# Substitutions in an antibody Fv modelled against a *Roseibium aggregatum* methyltransferase

The target was a class I SAM-dependent methyltransferase from *Roseibium aggregatum*.

Target sequence: MITLDQVEKARRNYASLLRQFMIEGNSYHDRAPLLPHNLIRNCQLIVDRYELLKLIPKHGICAEIGTDKAAFAKKILELTDPKKLHIFELDTSRIEYENIQIAIEVGKCSVVEGDSAVNLSKFDDCFFDWVYIDGDHRYGGVKKDLEIAAQKVKQDGLIVLNDYTTWSPVGMTHCGVARAVNEFCIENNYELIFMAFQTMFYNDVVIRRVD

Starting Fv, numbered sequentially along each chain: VH: DVQLQESGPSLVKPSQTLSLTCSVTGDSVSSGDWSWIRKFPGNRLEYMGYVDLSGITYYNPSLKSRISITRDTSKNQYYLDLNSVTTEDTATYYCANVALEYWGQGTLVTVSA VL: DIVLTQSPATLSVTPGNSVSLSCRASQSVKKYFHWYQQKSHESPRLLIKFVSELLSGIPSRFSGSGSGTDFTLSINSVETEDFGMYFCQQLDKQNRTFGGGTKLEIK

Computed backbone of the complex, before any changes:
Amino acid sequence: MITLDQVEKARRNYASLLRQFMIEGNSYHDRAPLLPHNLIRNCQLIVDRYELLKLIPKHGICAEIGTDKAAFAKKILELTDPKKLHIFELDTSRIEYENIQIAIEVGKCSVVEGDSAVNLSKFDDCFFDWVYIDGDHRYGGVKKDLEIAAQKVKQDGLIVLNDYTTWSPVGMTHCGVARAVNEFCIENNYELIFMAFQTMFYNDVVIRRVD
Amino acid sequence: DVQLQESGPSLVKPSQTLSLTCSVTGDSVSSGDWSWIRKFPGNRLEYMGYVDLSGITYYNPSLKSRISITRDTSKNQYYLDLNSVTTEDTATYYCANVALEYWGQGTLVTVSA
Amino acid sequence: DIVLTQSPATLSVTPGNSVSLSCRASQSVKKYFHWYQQKSHESPRLLIKFVSELLSGIPSRFSGSGSGTDFTLSINSVETEDFGMYFCQQLDKQNRTFGGGTKLEIK
Repeated sequence: MITLDQVEKARRNYASLLRQFMIEGNSYHDRAPLLPHNLIRNCQLIVDRYELLKLIPKHGICAEIGTDKAAFAKKILELTDPKKLHIFELDTSRIEYENIQIAIEVGKCSVVEGDSAVNLSKFDDCFFDWVYIDGDHRYGGVKKDLEIAAQKVKQDGLIVLNDYTTWSPVGMTHCGVARAVNEFCIENNYELIFMAFQTMFYNDVVIRRVD
Repeated sequence: DVQLQESGPSLVKPSQTLSLTCSVTGDSVSSGDWSWIRKFPGNRLEYMGYVDLSGITYYNPSLKSRISITRDTSKNQYYLDLNSVTTEDTATYYCANVALEYWGQGTLVTVSA
Repeated sequence: DIVLTQSPATLSVTPGNSVSLSCRASQSVKKYFHWYQQKSHESPRLLIKFVSELLSGIPSRFSGSGSGTDFTLSINSVETEDFGMYFCQQLDKQNRTFGGGTKLEIK
């Protein structure tokens, strides 16, 4: 039986090793650059991701990158009533199809198996009203998904990203999403317009092109 | 008031490509998901695949190496190409929406030397 | 892959009598299960969606029931216009599969 003392000892050992690793000049954290004021001044804080979905355009063509069991896909379908939701998932064996089966039946949802960047690249540019990114949370993976999503959303389209943070409290490891998003917004003149709170602070953010 | 109509040759030789056209009226091909289904002489139905409003296709795994479904939104048509046909591909071919609510009249295609 | 097995292959009935057509799935199937009718020289017509929901314009003598692996289409007091082929169909993830059909014919 694992005790709290064993957990605390492991935590202290982890913290000590990581500190020494960084003191030796190694890189571990994905530090996010600060956003200039003009890229955040229109950002509204939203109670949670479900209230956020009520603010996302309804009746559009949208995508979810990384769906896991499709529980959130079910909420997208219920709260945004899209013309089409394209789900991009590398491992479709985890999908609980009952969450999306009605939508597949009537042609409002489809599952596209495989690498999301490869499959998204097959769509026309400026095609999606919005895209939700919840795939690979490592910096390189998020950056890749974000760059292709920006080509595939409409000019006034929205990009939503899960896990806007530099640290995963459950995984006890760094997270690359905030770094990738902030670098992208600075480099491409995108602004944050919504931030939806989540427990454990795995918050969602919505970004759009300033102009 | 969606209407679908198949057209194409009624006879195709073995090893050739079977090519069919579905003309859609009362709706836009670019706003819907469109299917091909076939019925064999023994009354067995087989779902072949679809092309969706985004131009993305799904194919029945049994046909995946031989089938292509495409569309031309300017003509409001979508197409079936089935490669390397054999006499076992003799069937009545139907176009339909993905929910299988609206069906064409069907066209019999015979594969014979 | 889910296989749908319809029985009997042929069912002879005198008009006025009631019949039940069986469709058995190789695996448990949720409510994404449908019935089609195809009369001679016609295209298939959707009769019942989601196990038991009659489409608009379908006579009330048709009904569907079942769950799990066993599904039934019932026709109370068969009429001469009901003769033809009946197919079950289900959605398995993104694939649509049909049963082999039951021919309903006059006795």

All structures and outcomes below were computational predictions, and none was confirmed by experiment.

## 1. Heavy Val98 to Leu

Heavy Val98, in CDR-H3, only grazed target Glu105, Val106 and Gly107. After substitution with Leu, the Fv was predicted to hold the target more tightly, and this variant became the template, the best design so far. Leucine additionally brushed target Ile104, while light Arg96 lost its hydrogen bond to that residue's backbone. The longer nonpolar side chain may have filled the space better, although such faint contacts offered little explanation.

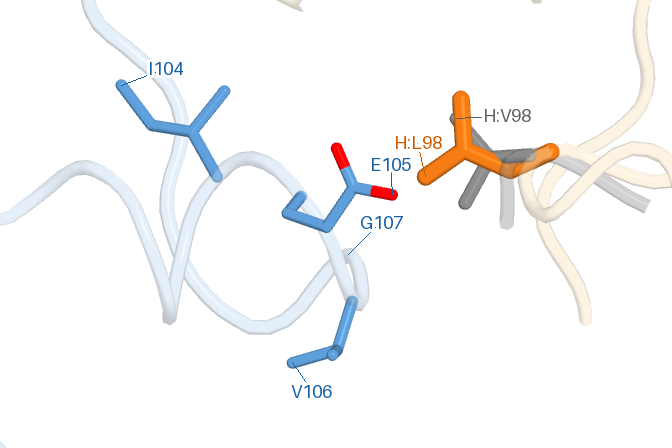
Heavy Val98 to Leu near target Ile104, Glu105, Val106 and Gly107, with the old side chain gray, the new one orange and target residues blue. The close-ups each come from a single predicted structure, whose polar contacts are dashed; the description keeps to bonds found in a majority of the models.

## 2. Heavy Ser54 to Asp

Heavy Ser54, in CDR-H2, hydrogen-bonded to target His86 and packed against His86, Phe123 and Phe127. The Asp form performed far worse than the template in the prediction. No reliable complex emerged, perhaps because a larger, charged group fitted poorly among these rings.

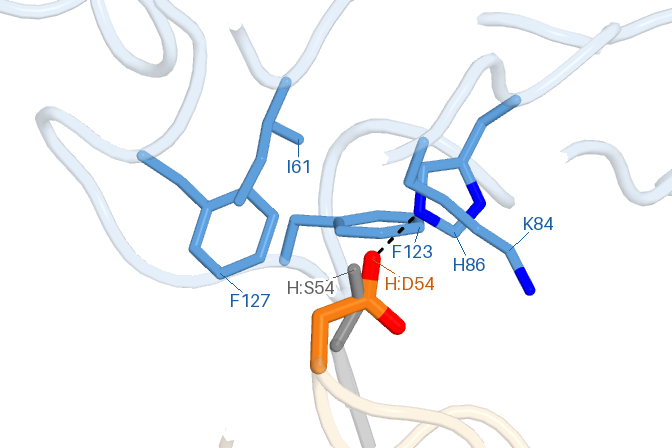
Heavy Ser54 to Asp, with target Ile61, Lys84, His86, Phe123 and Phe127.

## 3. Light Leu91 to Val

Light Leu91, in CDR-L3, rested on Gln101, Ile104 and Glu105 of a target helix. With Val in its place, predicted binding worsened. Valine packed only against Glu105, and heavy Ile56 lost contact with target His86. The shorter side chain probably covered too little of the helix.

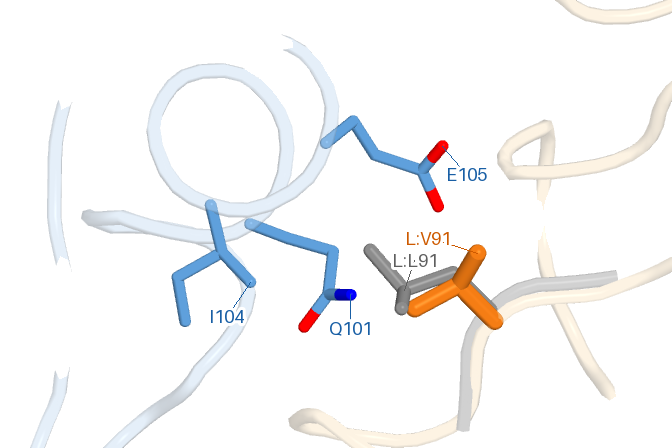
Light Leu91 to Val, with target Gln101, Ile104 and Glu105.

## 4. Heavy Asp52 to Glu

Heavy Asp52, in CDR-H2, lay against target Lys84 and formed a salt bridge with it. The Glu mutant was expected to bind about as well as the template, which was retained. Glutamate still touched Lys84 but exchanged the salt bridge for hydrogen bonds to target His86 and Ser110. Heavy Ser54 lost its contacts with His86, and heavy Leu53 shifted from target Ile61 to Phe127. Gains and losses apparently cancelled.

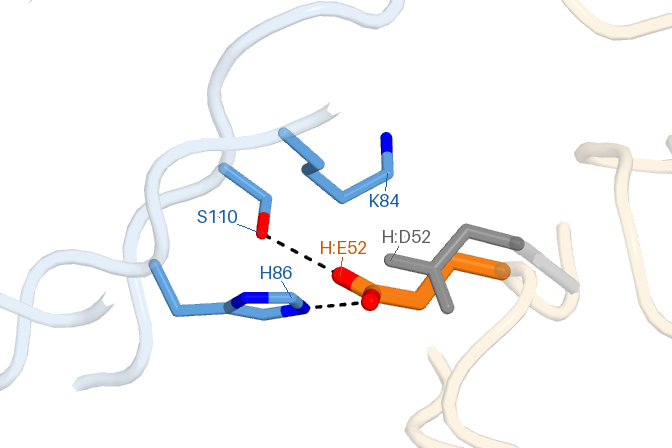
Heavy Asp52 to Glu, with target Lys84, His86 and Ser110.

## 5. Light Phe50 to Trp

Light Phe50, in CDR-L2, packed against target Ile102 and Glu105. Substitution with Trp left predicted complex formation essentially unaffected and was not adopted. The larger ring only skimmed target Glu105 and Val106, but light Lys31 came to rest on Ile102, possibly compensating for the lost packing.

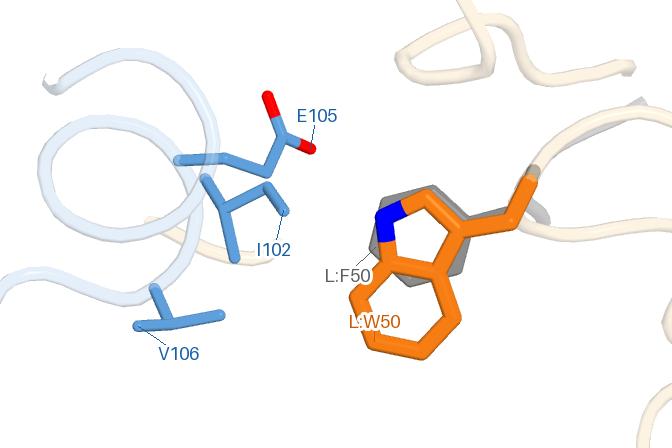
Light Phe50 to Trp, with target Ile102, Glu105 and Val106.

## 6. Light Leu91 to Met

Light Leu91, still contacting target Gln101, Ile104 and Glu105, was replaced with Met. The result was a worse predicted binder. Methionine reached the same residues, so the contacts did not explain the decline. Its greater flexibility may have made it costlier to hold in place.

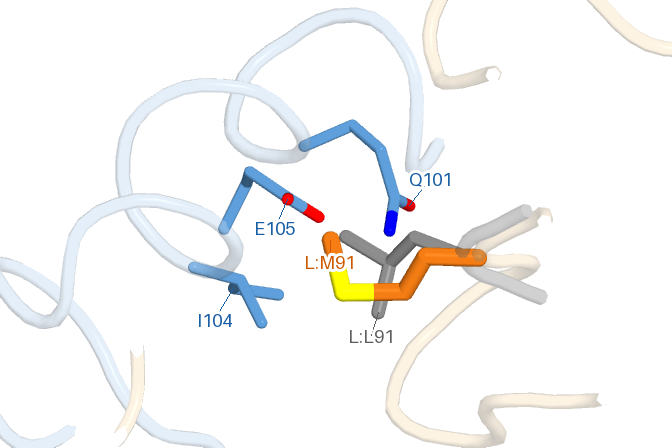
Light Leu91 to Met, with target Gln101, Ile104 and Glu105.

## 7. Heavy Leu98 to Lys

Heavy Leu98 lightly touched the target from Ile104 to Gly107. After substitution with Lys, the Fv was predicted to hold the target far more loosely than the template did. Its placement became uncertain. Despite the nearby target Glu105, the site seemed to prefer a nonpolar group, perhaps because a charge there would be partly shielded from water.

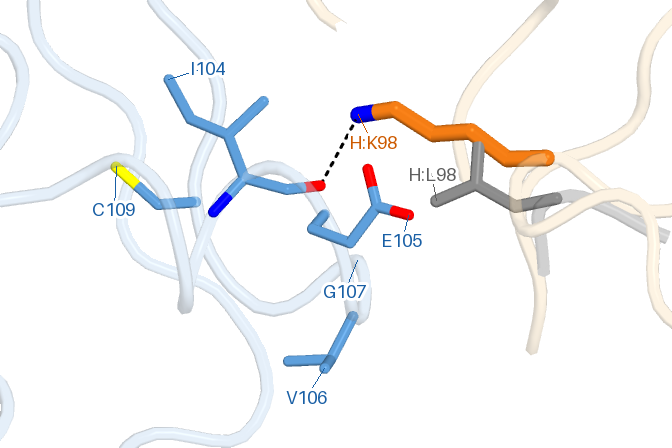
Heavy Leu98 to Lys, with target Ile104, Glu105, Val106, Gly107 and Cys109.

## 8. Heavy Ser54 to Trp and light Lys93 to Gln

Heavy Ser54, adjoining target His86, Phe123 and Phe127, became Trp. Light Lys93, a CDR-L3 residue that packed on target Tyr97 and made a backbone hydrogen bond with Gln101, became Gln. In the model, this form performed far worse than the template. No dependable binding arrangement was found. Crowding by tryptophan was plausible, but the two effects could not be separated.

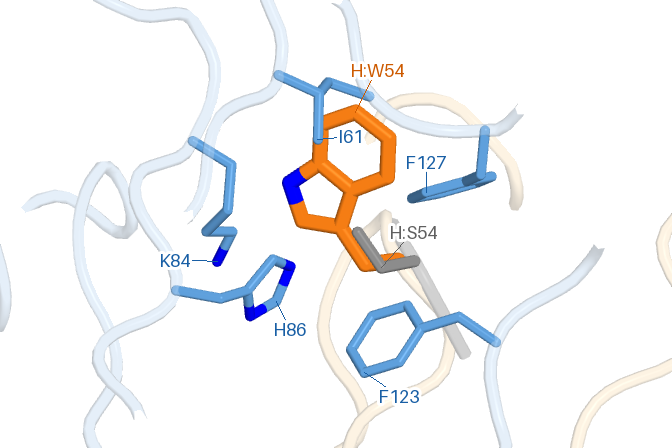
Heavy Ser54 to Trp, with the variant laid onto the earlier design's pose beside target Ile61, Lys84, His86, Phe123 and Phe127.

## 9. Heavy Asp52 to Tyr

Heavy Asp52, the salt-bridge partner of target Lys84, was changed to Tyr. Predicted binding worsened sharply, and the Fv could not be docked with confidence. Since Glu had been tolerated without the salt bridge, the likelier causes were the ring's bulk or the missing carboxylate.

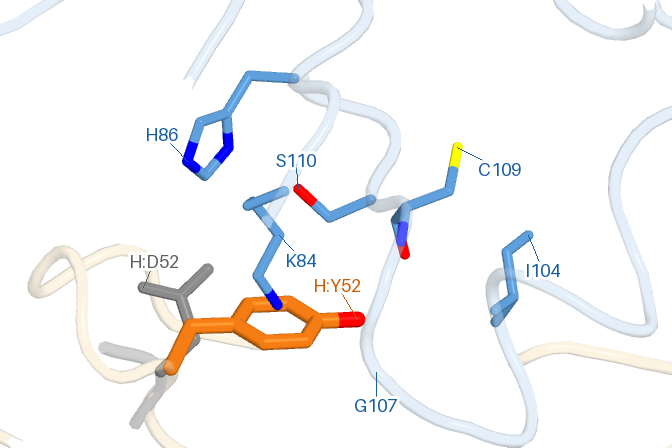
Heavy Asp52 to Tyr, with the variant laid onto the earlier design's pose beside target Lys84, His86, Ile104, Gly107, Cys109 and Ser110.

## 10. Heavy Ser54 to Asn

Heavy Ser54, hydrogen-bonded to target His86 beside Phe123 and Phe127, was replaced with Asn. The mutant was expected to bind far less avidly than the template. Again, no trustworthy complex was obtained. Because neutral Asn fared as poorly as Asp, limited room seemed a better explanation than charge.

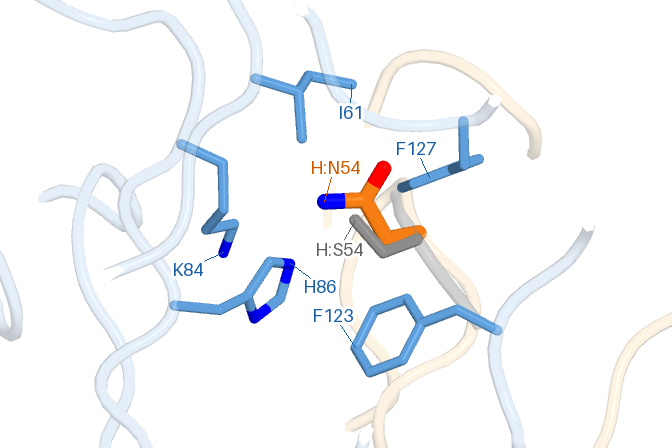
Heavy Ser54 to Asn, with the variant laid onto the earlier design's pose beside target Ile61, Lys84, His86, Phe123 and Phe127.

## 11. Heavy Ser54 to Gly and light Leu91 to Phe

Heavy Ser54, set against target His86, Phe123 and Phe127, became Gly, while light Leu91, on target Gln101, Ile104 and Glu105, became Phe. Together they were predicted to favor complex formation, and the variant became the template.

Glycine made only faint contact with serine's former partners, whereas phenylalanine kept all of leucine's. Heavy Asp52 left target Lys84, packed against His86 and hydrogen-bonded to His86 and Ser110. Light Gln94 lost its hydrogen bond to the target Val111 backbone. Glycine may have freed His86 for heavy Asp52, and the rigid ring may have covered the helix better, but neither substitution was tested alone.

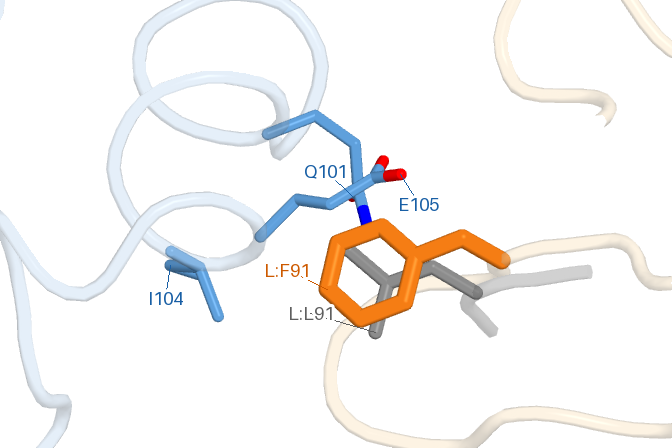
Light Leu91 to Phe, with target Gln101, Ile104 and Glu105.

## 12. Light His34 to Tyr and light Phe91 to Asp

Light His34, a CDR-L1 residue that packed against and hydrogen-bonded to target Glu105, became Tyr. Light Phe91, on target Gln101, Ile104 and Glu105, became Asp. The pair gave a far worse predicted binder.

Tyrosine kept the hydrogen bond, but aspartate packed only against Glu105, bringing like charges together. Light Tyr32 gained contact with Glu105, while light Lys93 lost its backbone hydrogen bond with target Gln101 and heavy Asp52 no longer packed on target His86. Repulsion and lost nonpolar coverage probably contributed, although the tyrosine substitution's share was unknown.

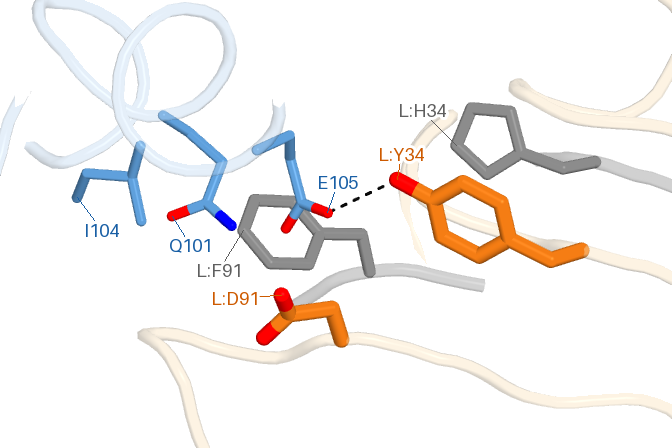
Light Phe91 to Asp and light His34 to Tyr, with target Gln101, Ile104 and Glu105.

## 13. Heavy Asp33 to Gln and light Tyr32 to Glu

Heavy Asp33, in CDR-H1, formed a salt bridge with target Lys84, and light Tyr32, in CDR-L1, lay on target Gln101 and Ile102. After their substitution with Gln and Glu, respectively, the modelled Fv held the target far more loosely than the template did. Its position was not reliably defined. Removing the salt bridge, replacing a ring with an acid beside a glutamate-bearing helix, or both could have been responsible.

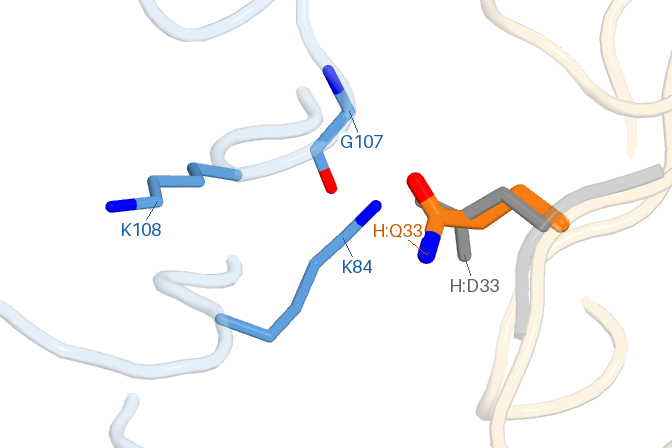
Heavy Asp33 to Gln, with target Lys84, Gly107 and Lys108.

## 14. Light Tyr32 to Arg and light Phe91 to Arg

Light Tyr32 and Phe91, which together covered target Gln101, Ile102, Ile104 and Glu105, both became Arg. This form was predicted to perform worse than the template. Light Arg32 packed against Gln101 and Glu105, light Arg91 against Glu105 alone, and light His34 stopped packing on Glu105. Neither arginine formed a salt bridge, and their packing missed both isoleucines, suggesting that nonpolar coverage mattered more than complementary charge.

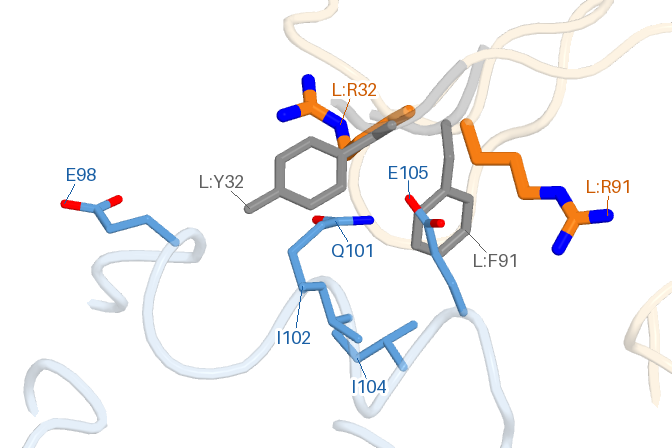
Light Tyr32 to Arg and light Phe91 to Arg, with target Glu98, Gln101, Ile102, Ile104 and Glu105.

## 15. Heavy Leu53 to His

Heavy Leu53, in CDR-H2, nestled against target Lys83, Lys84 and Phe127. With His there, computed binding deteriorated greatly, and no convincing complex was produced. A polar imidazole was probably a poor match for the phenyl ring and the hydrocarbon portions of the lysines.

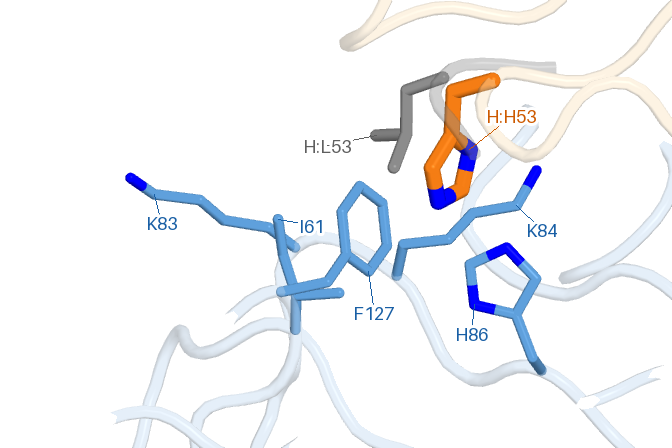
Heavy Leu53 to His, with target Ile61, Lys83, Lys84, His86 and Phe127.

## 16. Heavy Asp52 to Glu

In the current template, heavy Asp52 packed against target His86 and hydrogen-bonded to His86 and Ser110. The Glu mutant was expected to bind more avidly and became the new template.

Glutamate preserved those interactions and added packing against Ser110. Heavy Ser31 gained a backbone hydrogen bond with target Lys83, and heavy Tyr58 bonded to the target Val111 backbone, although light Phe91 no longer packed on target Gln101. Unlike in round 4, there was no salt bridge at this position to surrender and no heavy Ser54 to displace from His86, which may explain why the extra reach now helped.

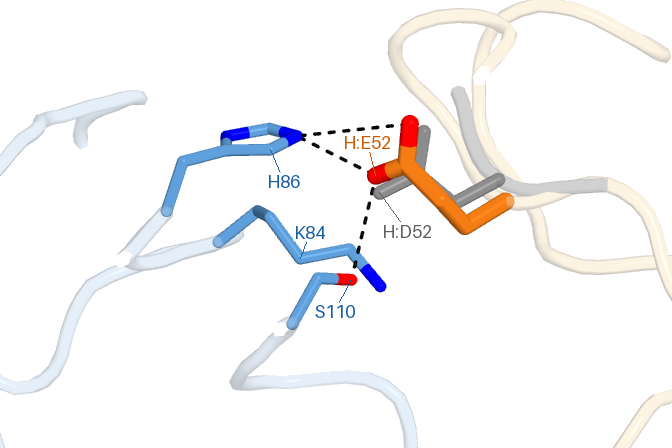
Heavy Asp52 to Glu, with target Lys84, His86 and Ser110.

## 17. Light Gln94 to Leu

Light Gln94, in CDR-L3, made only glancing contact with target Tyr97, Ile104 and Val111. Substitution with Leu was predicted to disfavor complex formation and was not kept. Leucine packed against these residues, but heavy Tyr58 lost its hydrogen bond to Val111, light Phe50 its packing on target Glu105, and light Phe91 its packing on Ile104. The local gain apparently came at its neighbors' expense.

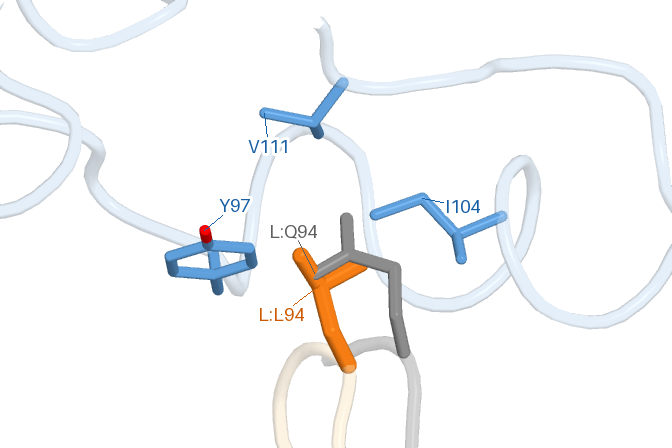
Light Gln94 to Leu, with target Tyr97, Ile104 and Val111.

## Final design and the target's preferences

The best design came from round 16 and carried heavy Asp52 to Glu, Ser54 to Gly and Val98 to Leu, together with light Leu91 to Phe. It was predicted to bind far better than the starting Fv, with a confidently modelled interface.

Final sequence: VH: DVQLQESGPSLVKPSQTLSLTCSVTGDSVSSGDWSWIRKFPGNRLEYMGYVELGGITYYNPSLKSRISITRDTSKNQYYLDLNSVTTEDTATYYCANLALEYWGQGTLVTVSA VL: DIVLTQSPATLSVTPGNSVSLSCRASQSVKKYFHWYQQKSHESPRLLIKFVSELLSGIPSRFSGSGSGTDFTLSINSVETEDFGMYFCQQFDKQNRTFGGGTKLEIK

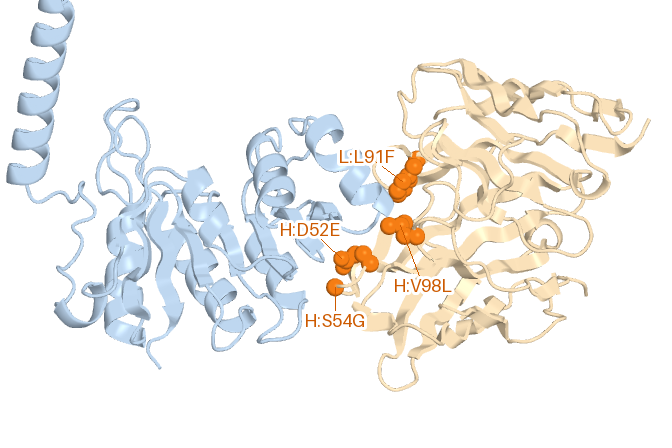
The final complex, with the target pale blue, the Fv pale orange and side chains that differ from the start as orange spheres.

On the target's strands and adjoining loops, the predictions favored a carboxylate at heavy position 52, preferably Glu alongside Gly54, reaching target His86 and Ser110. They favored nonpolar Leu at heavy 53, against target Ile61, Lys83, Lys84 and Phe127, and a very small residue at heavy 54. Heavy Asp33 supplied the salt bridge to target Lys84, although it was never varied alone. Heavy Ser31, Ile56 and Tyr58 completed this surface.

Along the target helix, the predictions favored nonpolar coverage of Ile102 and Ile104. The best design used aromatic rings at light 32, 50 and 91, with light His34 hydrogen-bonded to target Glu105 and light Lys93 against target Tyr97 and Gln101. Leu was preferred at heavy 98, near the helix end.

The predictions argued against anything larger than Ser at heavy 54, Tyr at heavy 52, His at heavy 53 and Lys at heavy 98. Val and Met at light 91 were also disfavored, as were the paired substitutions that put charges at light 32 or 91. Extra packing, as with Leu at light 94, brought no predicted benefit when neighboring contacts were lost.